# Reading a nanobody interface on a rhodanese domain

## The surface to be covered

The binder in this study covers a patch made mostly of helix, with a few loop residues at its edge. Part of the patch is greasy, and part carries acidic side chains. It belongs to the rhodanese domain-containing protein of Organic Lake phycodnavirus 2, and the sequence used may be one domain of that protein.

Target sequence: MGNIYSSFPMIHFEDIYKENSVLINTLQEHEQGCLIHNTIPANQEIHIMNTYLKTNKKVRIIIYGKNYGDKSIIKKFNQLKKLGFSNVFIYFGGMFEWIMLQEIYGNDNFKTDGTTLDILQFK

The binder is a nanobody, a single antibody domain that makes contact mainly through three loops, CDR1, CDR2 and CDR3.

Starting nanobody: QVQLQESGGGLVQPGGSLRLSCAASGFTISNLPLRWYRQAPGEEREFVAFINASSDRTNYADSVKGRFTISRDNGKNTLYLQMNSLKPEDTAVYFCVALISFYEFSWGQGTQVTVSS

Predicted starting complex, target first:
């Protein structure tokens, strides 16, 4: 019997926009005011993902959450895999890493839709 | 050794002003994001002000917007907070915070600001 634990396909911050992807988040409702640029807002996710479920289960999907330890990403990943999506990736760095990179390298390099005042809410 | 040291706090009447300073030693603040937080007794720390690495963007909590100004002097390796039109609710310990490496923040020890009549 081999190891039955699966590894999660990871993506790094350099790779977020390398290919055309559907970007979704697991942040709480009060955290939806600042998202990685072009993220599907959580309130549109069901509609958009149901459309892809009918038309293209191989669409490239990237899931991110709050920070590197955010377990809600794993729950979302498993949900999408059970629905039949085959090309799903996780950006573990999440909003905390993205905002840090924005603070260091500028908005144009790490764009967000909306802004946040307190990066530590994502720590 | 990395250190941030705040100064400039004190007792002030409502409507008054204070300028806080935060001197950095053991590292250079040039090209680092910097911020101020504050903590009132019995409350959690709250965000006050932010200045990005290149100093071309600043953000403020709504409660201080228009009254407080964050700035830095990279030549003096010092972060500042100019606080005007102070109110009793601004009473807190004020902390400067620097992002000194990926995922690592350095915190100052804090300086007390007390606003009372």
């Amino acid at each position: 019997m081999g190891n039955i634990y699966s590894s999660f396909p990871m993506i790094h911050f350099e790779d977020i926009y390398k290919e055309n992807s559907v970007l979704i988040n697991t942040l709480q409702e009060h955290e939806q005011g600042c998202l990685i640029h072009n993220t599907i807002p959580a309130n549109q996710e069901i509609h958009i993902m149901n459309t892809y479920l009918k038309t293209n289960k191989k669409v490239r999907i990237i899931i991110y959450g709050k920070n590197y330890g955010d377990k809600s990403i794993i729950k979302k990943f498993n949900q999408l895999k059970k629905l039949g999506f085959s090309n799903v990736f996780i950006y573990f760095g999440g909003m905390f890493e993205w905002i840090m990179l924005q603070e260091i390298y500028g908005n144009d390099n790490f764009k967000t839709d909306g802004t946040t005042l307190d990066i530590l809410q994502f720590k | 050794q990395v250190q941030l040291q705040e100064s400039g706090g004190g007792l002030v009447q409502p409507g008054g002003s204070l300028r806080l300073s935060c001197a950095a030693s053991g590292f250079t603040i040039s090209n680092l994001p910097l911020r101020w937080y504050r903590q009132a007794p019995g409350e959690e720390r709250e965000f006050v002000a932010f200045i990005n690495a290149s100093s071309d963007r600043t953000n403020y909590a709504d409660s201080v917007k228009g009254r407080f100004t964050i700035s830095r002097d990279n030549g003096k390796n010092t972060l500042y907070l100019q606080m005007n039109s102070l109110k009793p609710e601004d009473t807190a310990v004020y902390f400067c915070v620097a992002l000194i490496s990926f995922y690592e923040f350095s915190w100052g020890q804090g300086t007390q600001v007390t606003v009372s009549s």

Residues are counted straight along each chain, not by an antibody numbering scheme.

On the target, F96, M100, L101, I104, I119 and L120 supply the greasy surface. E97, E103 and D118 supply negative charge, and N107 is polar. In the starting model, CDR3 residues L99, F102, Y103 and F105 lie over the greasy part, while P33 and R35 of CDR1 and F50 and A53 of CDR2 gather around E103. Framework residues Y37, F47 and W107 reach D118, L117 and L120.

Everything here, structures and outcomes alike, is a model's prediction and not a laboratory measurement. Each mutant below is compared with the reference, meaning the best design so far, which at first is the starting nanobody.

## CDR2 beside E103 and N107

Binder residue A53 shares a backbone-to-backbone H-bond with target E103 and touches I104. The mutation is A53L. Does it weaken the interaction between the binder and the target?

Result: Yes, the model predicts a much weaker interaction, and the reference is kept. It gives no reliable placement for L53, so new contacts cannot be read. Leucine is much bulkier than alanine, and the likely problem is a lack of room next to the helix.

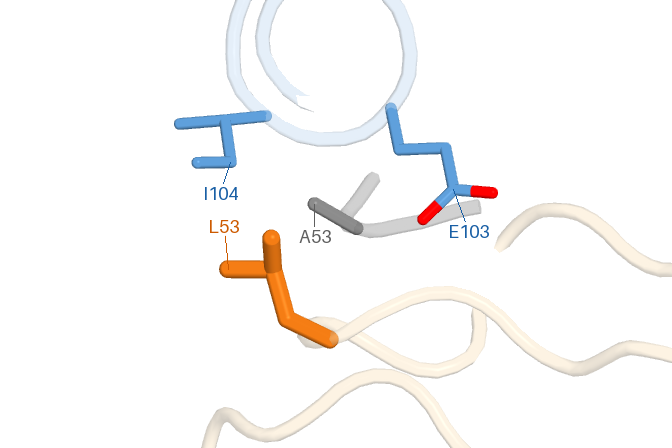
Close-up of A53L, old side chain gray and new one orange, with target residues E103 and I104 in blue. Throughout, dashed lines are the polar contacts of just the one model drawn; a bond that most other predictions lack is treated as absent in the text.

Binder residue F50 lays its ring against target E103. The mutation is F50P. Determine whether binding rises.

Result: No, predicted binding falls steeply, and the reference does not change. The position of P50 is too uncertain to interpret. Proline is smaller, lacks the aromatic ring and stiffens the backbone, any of which could disturb this loop.

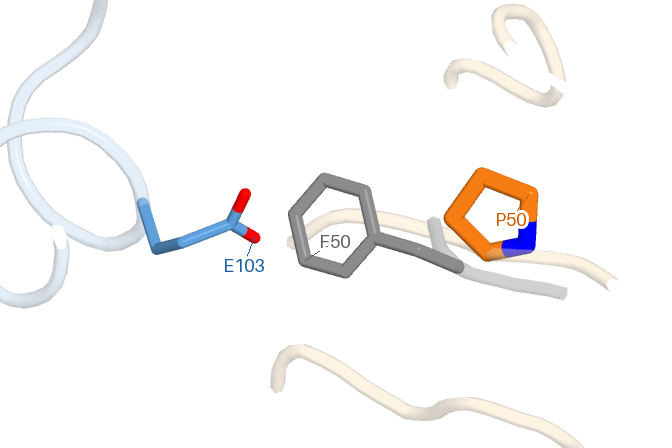
Close-up of F50P with target residue E103.

Binder residue R57 rests against target N107. The mutation is R57L. Tell me whether this mutant gains or loses affinity for the target.

Result: It loses affinity, by prediction, though the drop is less severe than a collapse. The reference stands. No trustworthy contacts are modelled for L57. A plausible reason is that leucine swaps a charged, polar side chain for a greasy one beside a polar asparagine.

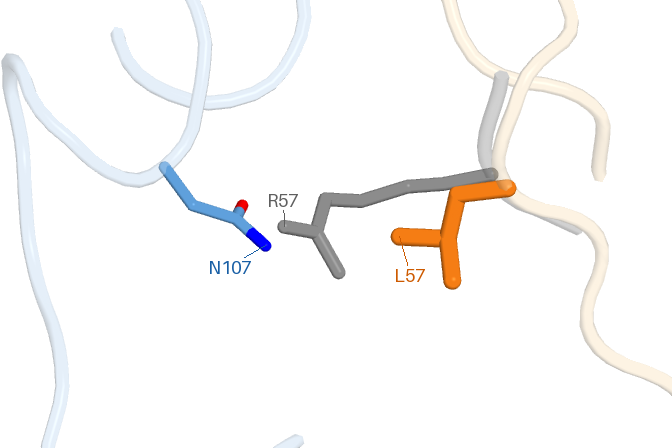
Close-up of R57L with target residue N107.

## CDR3 and CDR1 along the helix

Binder residue Y103 touches target F96, E97 and M100, and also H-bonds to E97. The mutation is Y103L. I need a binder at least as good as the reference. Does this mutant clear that bar?

Result: No, it is predicted to fall far short, and the reference carries on. The model cannot settle where L103 sits. Leucine is greasy but has neither an aromatic ring nor a hydroxyl, so it probably cannot serve both F96 and E97 as tyrosine does.

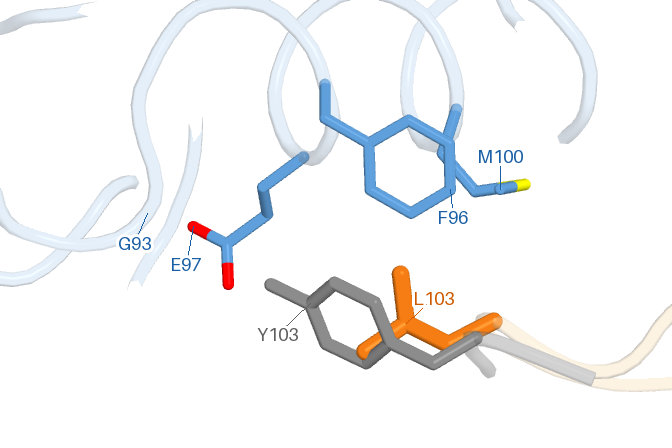
Close-up of Y103L with target residues G93, F96, E97 and M100.

Binder residue P33, in CDR1, touches target E103 and I104. The mutation is P33I. Relative to the reference, would it be expected to raise or lower binding?

Result: Lower it, most likely, and by a wide margin. The reference remains the starting nanobody. The new side chain has no dependable modelled position. Isoleucine is bulkier than proline and does not hold the backbone as rigidly, so either crowding or a shifted loop could be to blame.

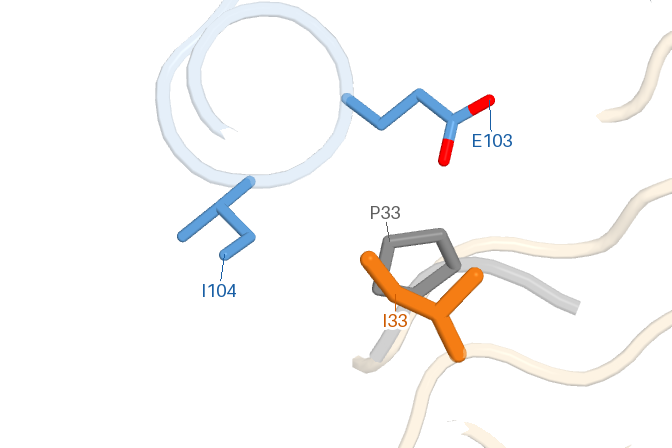
Close-up of P33I with target residues E103 and I104.

## The tip of CDR3

Binder residue F102 touches target E97, M100 and L101. The mutation is F102L. Can it be regarded as beneficial for engagement of the target?

Result: Yes, it is predicted to be strongly beneficial, and F102L enters the reference. L102 touches M100, L101 and I104, leaving acidic E97 for a third greasy partner. F105 also gains M100, while P33 loses I104 and A53 loses both its H-bond with E103 and its contact with I104. The likely gain is a compact greasy side chain that suits a greasy pocket, outweighing those losses.

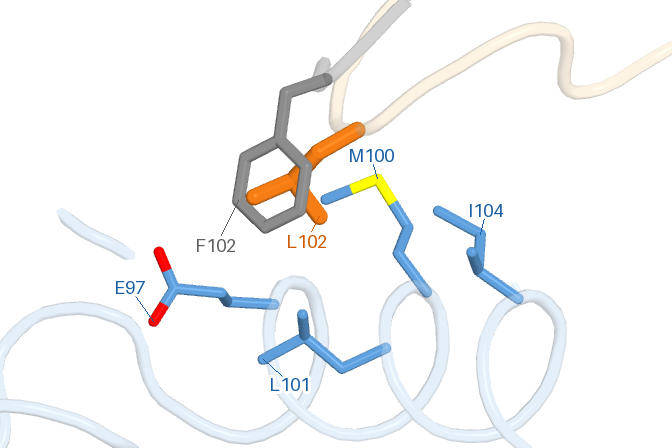
Close-up of F102L with target residues E97, M100, L101 and I104.

Next door, binder residue S101 only grazes target I104. The mutation is S101A, made on the reference that carries F102L. Does it weaken the interaction between the binder and the target?

Result: No, the interaction is predicted to tighten, by a clear but smaller step. S101A joins F102L in the reference. A101 still only grazes I104, and R57 loses an H-bond to N107, so the contacts do not explain the gain. Removing a polar hydroxyl near a greasy residue may help.

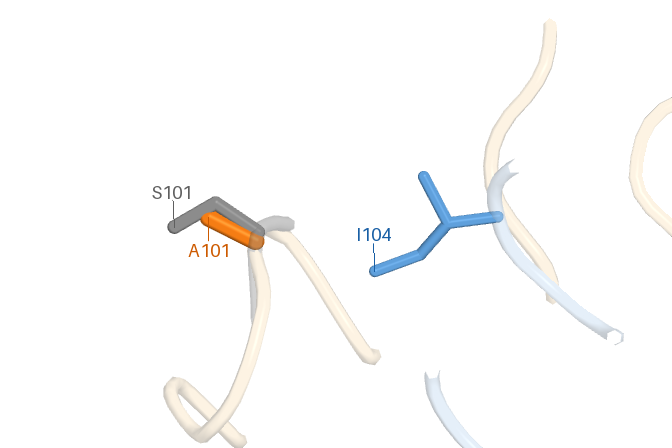
Close-up of S101A with target residue I104.

In this new reference, binder residue Y103 touches target Y68 as well as F96, E97 and M100, and keeps its H-bond to E97. The mutation is Y103L, now in the improved background. Determine whether binding rises.

Result: No, it is predicted to fall sharply, and the reference keeps its tyrosine. Once again L103 cannot be placed with any assurance. The outcome matches the earlier one, which suggests that the changes at 101 and 102 do not make up for losing the ring and hydroxyl.

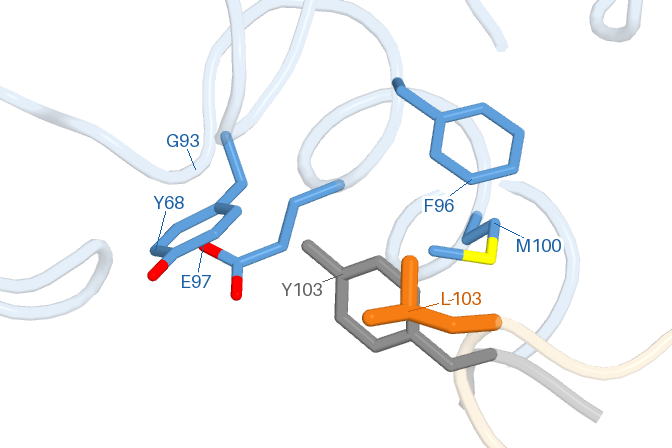
Close-up of Y103L with target residues Y68, G93, F96, E97 and M100.

Binder residue L102 touches target M100, L101 and I104. The mutation is L102W. Tell me whether this mutant gains or loses affinity for the target.

Result: It loses a great deal of predicted affinity, so L102 stays in the reference. W102 touches E97, M100 and L101 but not I104, and F105 gives up M100. P33 regains I104, and A53 regains its H-bond with E103 and its contact with I104. Those returns do not rescue the mutant. Tryptophan is probably too large for the space leucine fills.

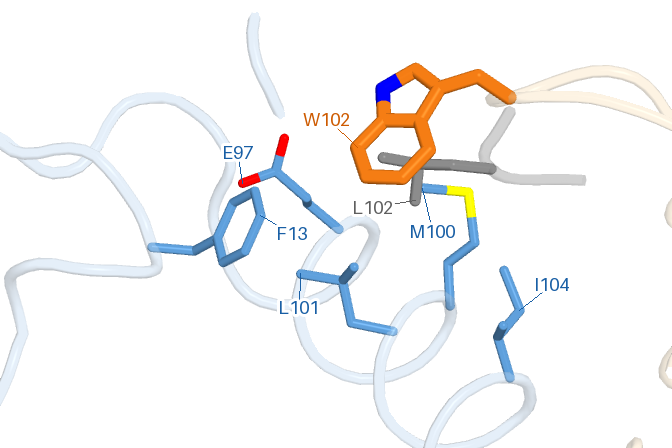
Close-up of L102W with target residues including E97, M100, L101 and I104.

At the same binder position, L102 still covers target M100, L101 and I104. The mutation is L102Y. I need a binder at least as good as the reference. Does this mutant clear that bar?

Result: No, it is predicted to miss by a long way, and the reference is unchanged. Y102 H-bonds to E97 and touches M100, but L101 and I104 are lost, and F105 drops I119. The P33 and A53 contacts return here too. One new polar bond seems a poor trade for greasy contact.

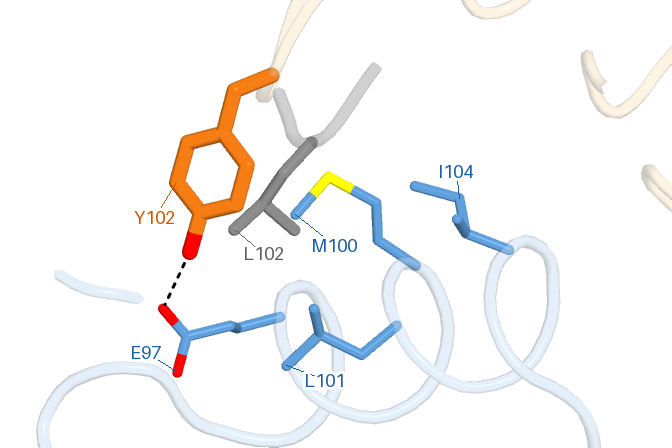
Close-up of L102Y with target residues E97, M100, L101 and I104.

## The greasy floor under CDR3

Binder residue F105 touches target F96, M100, I119 and L120. The mutation is F105L. Relative to the reference, would it be expected to raise or lower binding?

Result: Lower it, most likely, and severely. The reference retains F105. L105 merely skims F96 and L120. R35 gains an H-bond to the backbone of L117 and a contact with I119, but F50 loses E103. Leucine is smaller and has no ring, so it likely leaves much of this surface uncovered.

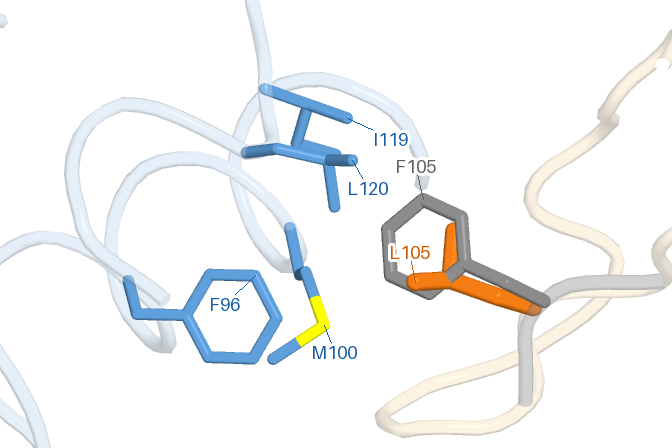
Close-up of F105L with target residues F96, M100, I119 and L120.

Binder residue L99 touches target M100 and I104. The mutation is L99V. Can it be regarded as beneficial for engagement of the target?

Result: No, it is predicted to be highly detrimental, and L99 is retained. V99 keeps both contacts and adds E103, yet its neighbours suffer: F50 loses E103, L102 loses I104 and F105 loses L120. R35 gains contacts with L117 and I119. Valine's shorter side chain may let the surrounding packing shift.

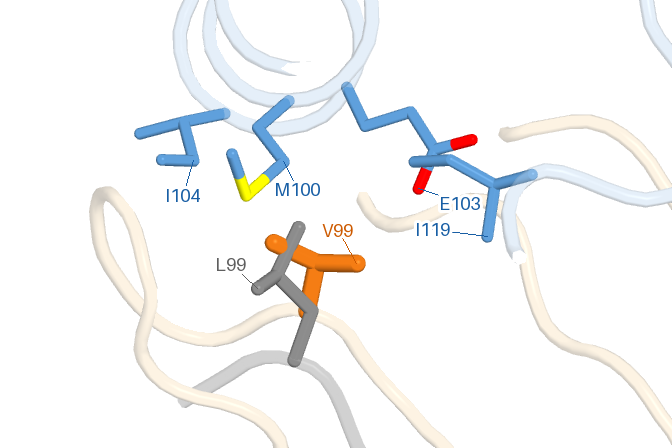
Close-up of L99V with target residues M100, E103, I104 and I119.

Binder residue Y103 touches target Y68, F96, E97 and M100 and H-bonds to E97. The mutation is Y103R. Does it weaken the interaction between the binder and the target?

Result: Yes, the predicted weakening is large, and the reference holds. R103 forms a salt bridge with E97 and still touches Y68, F96 and M100. However, L102 loses L101 and I104, and F105 loses M100, while P33 and A53 regain their contacts with I104 and E103. The charge match evidently does not replace what the aromatic ring provides.

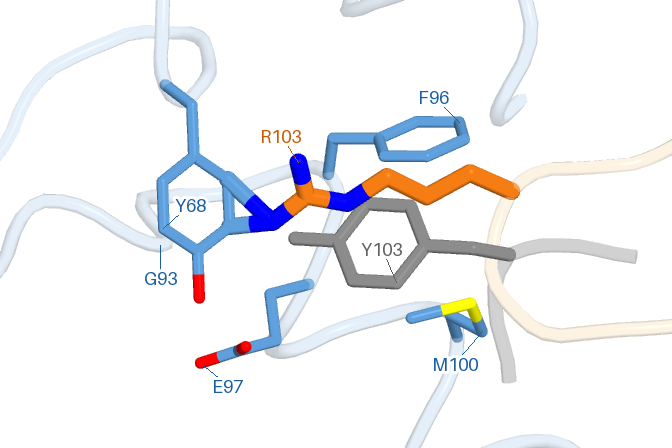
Close-up of Y103R with target residues Y68, G93, F96, E97 and M100.

Binder residue F105 again faces target F96, M100, I119 and L120. The mutation is F105Y. Determine whether binding rises.

Result: No, binding is predicted to drop markedly, and phenylalanine remains in the reference. Y105 has no settled position in the model. The ring is kept, so the added hydroxyl is the likely culprit, being polar and a little larger in greasy surroundings.

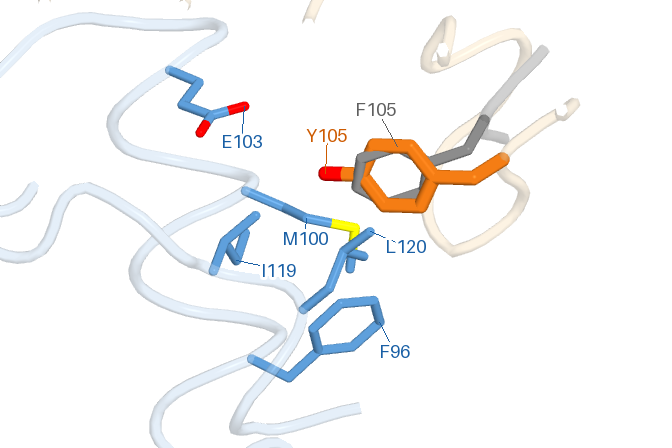
Close-up of F105Y with target residues F96, M100, E103, I119 and L120.

Binder residue L99 sits on target M100 and I104. The mutation is L99F. Tell me whether this mutant gains or loses affinity for the target.

Result: It loses affinity heavily, by prediction, and the reference is untouched. F99 touches M100, I119 and L120 in place of I104. P33, R35 and A53 gain contacts, but L102 loses I104, and both Y103 and F105 lose M100. The larger ring probably pushes into space its neighbours need.

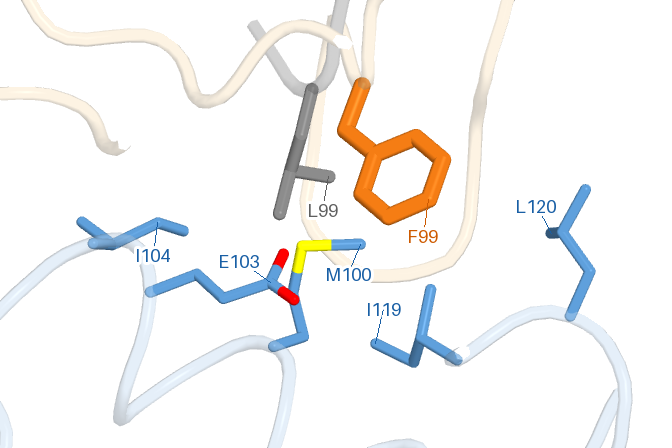
Close-up of L99F with target residues M100, E103, I104, I119 and L120.

With L99 still on target M100 and I104, the mutation is L99T. I need a binder at least as good as the reference. Does this mutant clear that bar?

Result: No, it is predicted to fall short, though less drastically than L99V or L99F. The reference stays put. T99 just brushes E103, L102 loses I104 and F105 loses I119, while P33, A53 and R57 gain contacts. Threonine is shorter and more polar than leucine. Since greasy valine fares worse, polarity alone cannot be the reason.

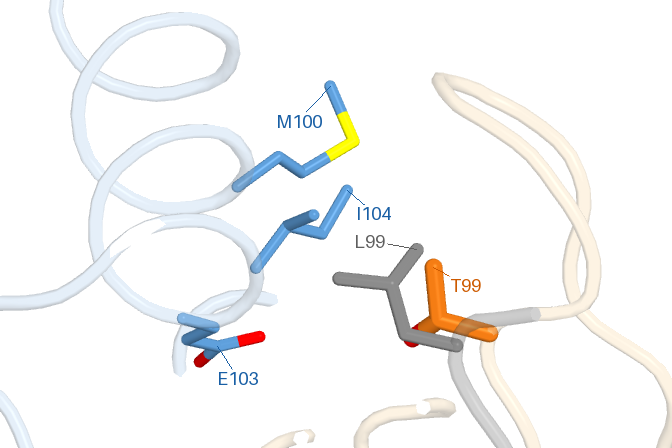
Close-up of L99T with target residues M100, E103 and I104.

## Around E103 once more

In the reference, binder residue P33 touches target E103 only. The mutation is P33L. Relative to the reference, would it be expected to raise or lower binding?

Result: Lower it, most likely, and by a large amount, so P33 is kept. L33 adds I104 to E103, and F105 gains K123. In exchange, L99 loses I104, and L102 loses both L101 and I104. The bulkier leucine may be taking greasy surface that CDR3 uses better.

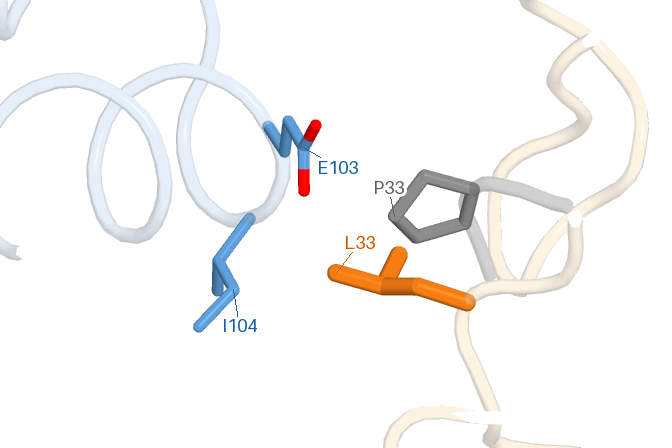
Close-up of P33L with target residues E103 and I104.

Binder residue F50 touches target E103. The mutation is F50V. Can it be regarded as beneficial for engagement of the target?

Result: No, it is predicted to be detrimental, to a plain rather than extreme degree. The reference keeps F50. V50 leaves E103 and lightly meets L117, while R35 gains I119. Valine is probably too small to fill the space under the phenylalanine ring.

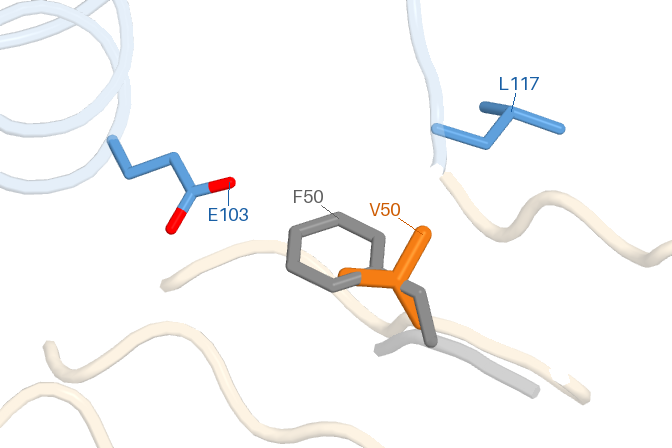
Close-up of F50V with target residues E103 and L117.

Binder residue L102 touches target M100, L101 and I104. The mutation is L102A. Does it weaken the interaction between the binder and the target?

Result: Yes, it is predicted to weaken it greatly, and L102 stays. A102 reaches only M100, and F105 loses that same residue. P33 and A53 recover their contacts with I104 and E103, again without rescue. Alanine is greasy but likely too short to fill the pocket.

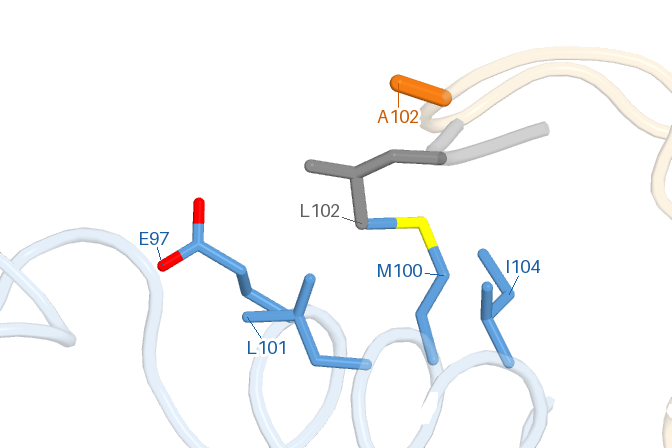
Close-up of L102A with target residues E97, M100, L101 and I104.

## The design that remains

The best design is the starting nanobody with F102L and S101A. It is predicted to be far better than the start, with most of that gain arriving with F102L. The model is only moderately sure of its interface.

Final nanobody: QVQLQESGGGLVQPGGSLRLSCAASGFTISNLPLRWYRQAPGEEREFVAFINASSDRTNYADSVKGRFTISRDNGKNTLYLQMNSLKPEDTAVYFCVALIALYEFSWGQGTQVTVSS

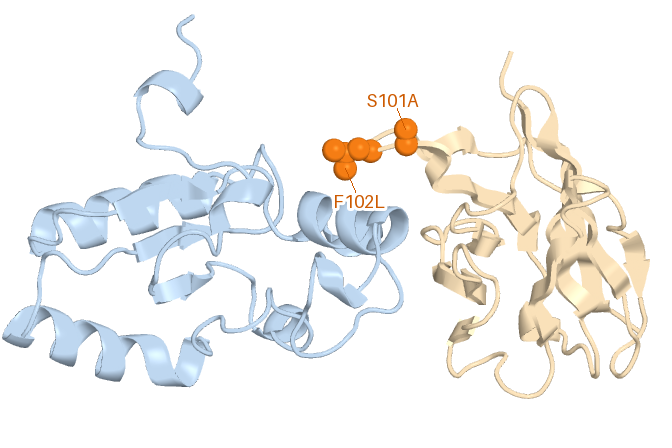
The whole final complex, target pale blue and binder pale orange, with the side chains that differ from the start as orange spheres.

## What this target wants from a binder

The predictions favor a CDR3 that covers the greasy helical surface with side chains of quite specific size. Position 102 wants leucine: phenylalanine, tryptophan and tyrosine are too large or too polar, and alanine is too small. Position 99 also favors leucine over valine, threonine or phenylalanine. Position 105 wants phenylalanine, with its ring and without a hydroxyl. Position 103 wants tyrosine, which pairs aromatic contact with an H-bond to target E97; neither leucine nor arginine replaces it. At 101, alanine is favored over serine, for reasons the contacts leave open.

Around target E103, the predictions favor proline at 33, phenylalanine at 50 and small alanine at 53. Arginine at 57 is preferred to leucine, though its H-bond to N107 seems dispensable, since S101A loses it and still improves. R35 keeps a salt bridge with E103, and Y37, F47, N59 and W107 also touch the target, but none of these was varied, so their importance is untested.

What to avoid is added bulk at 33, 53 or 102, lost ring contact at 50, 103 or 105, and judging a mutant by one new bond. L102Y and Y103R each gain a polar link to E97, and several poor mutants recover the A53 bond to E103, yet all are predicted to be much worse. Here, greasy surfaces that fit together seem to count for more than any single polar contact.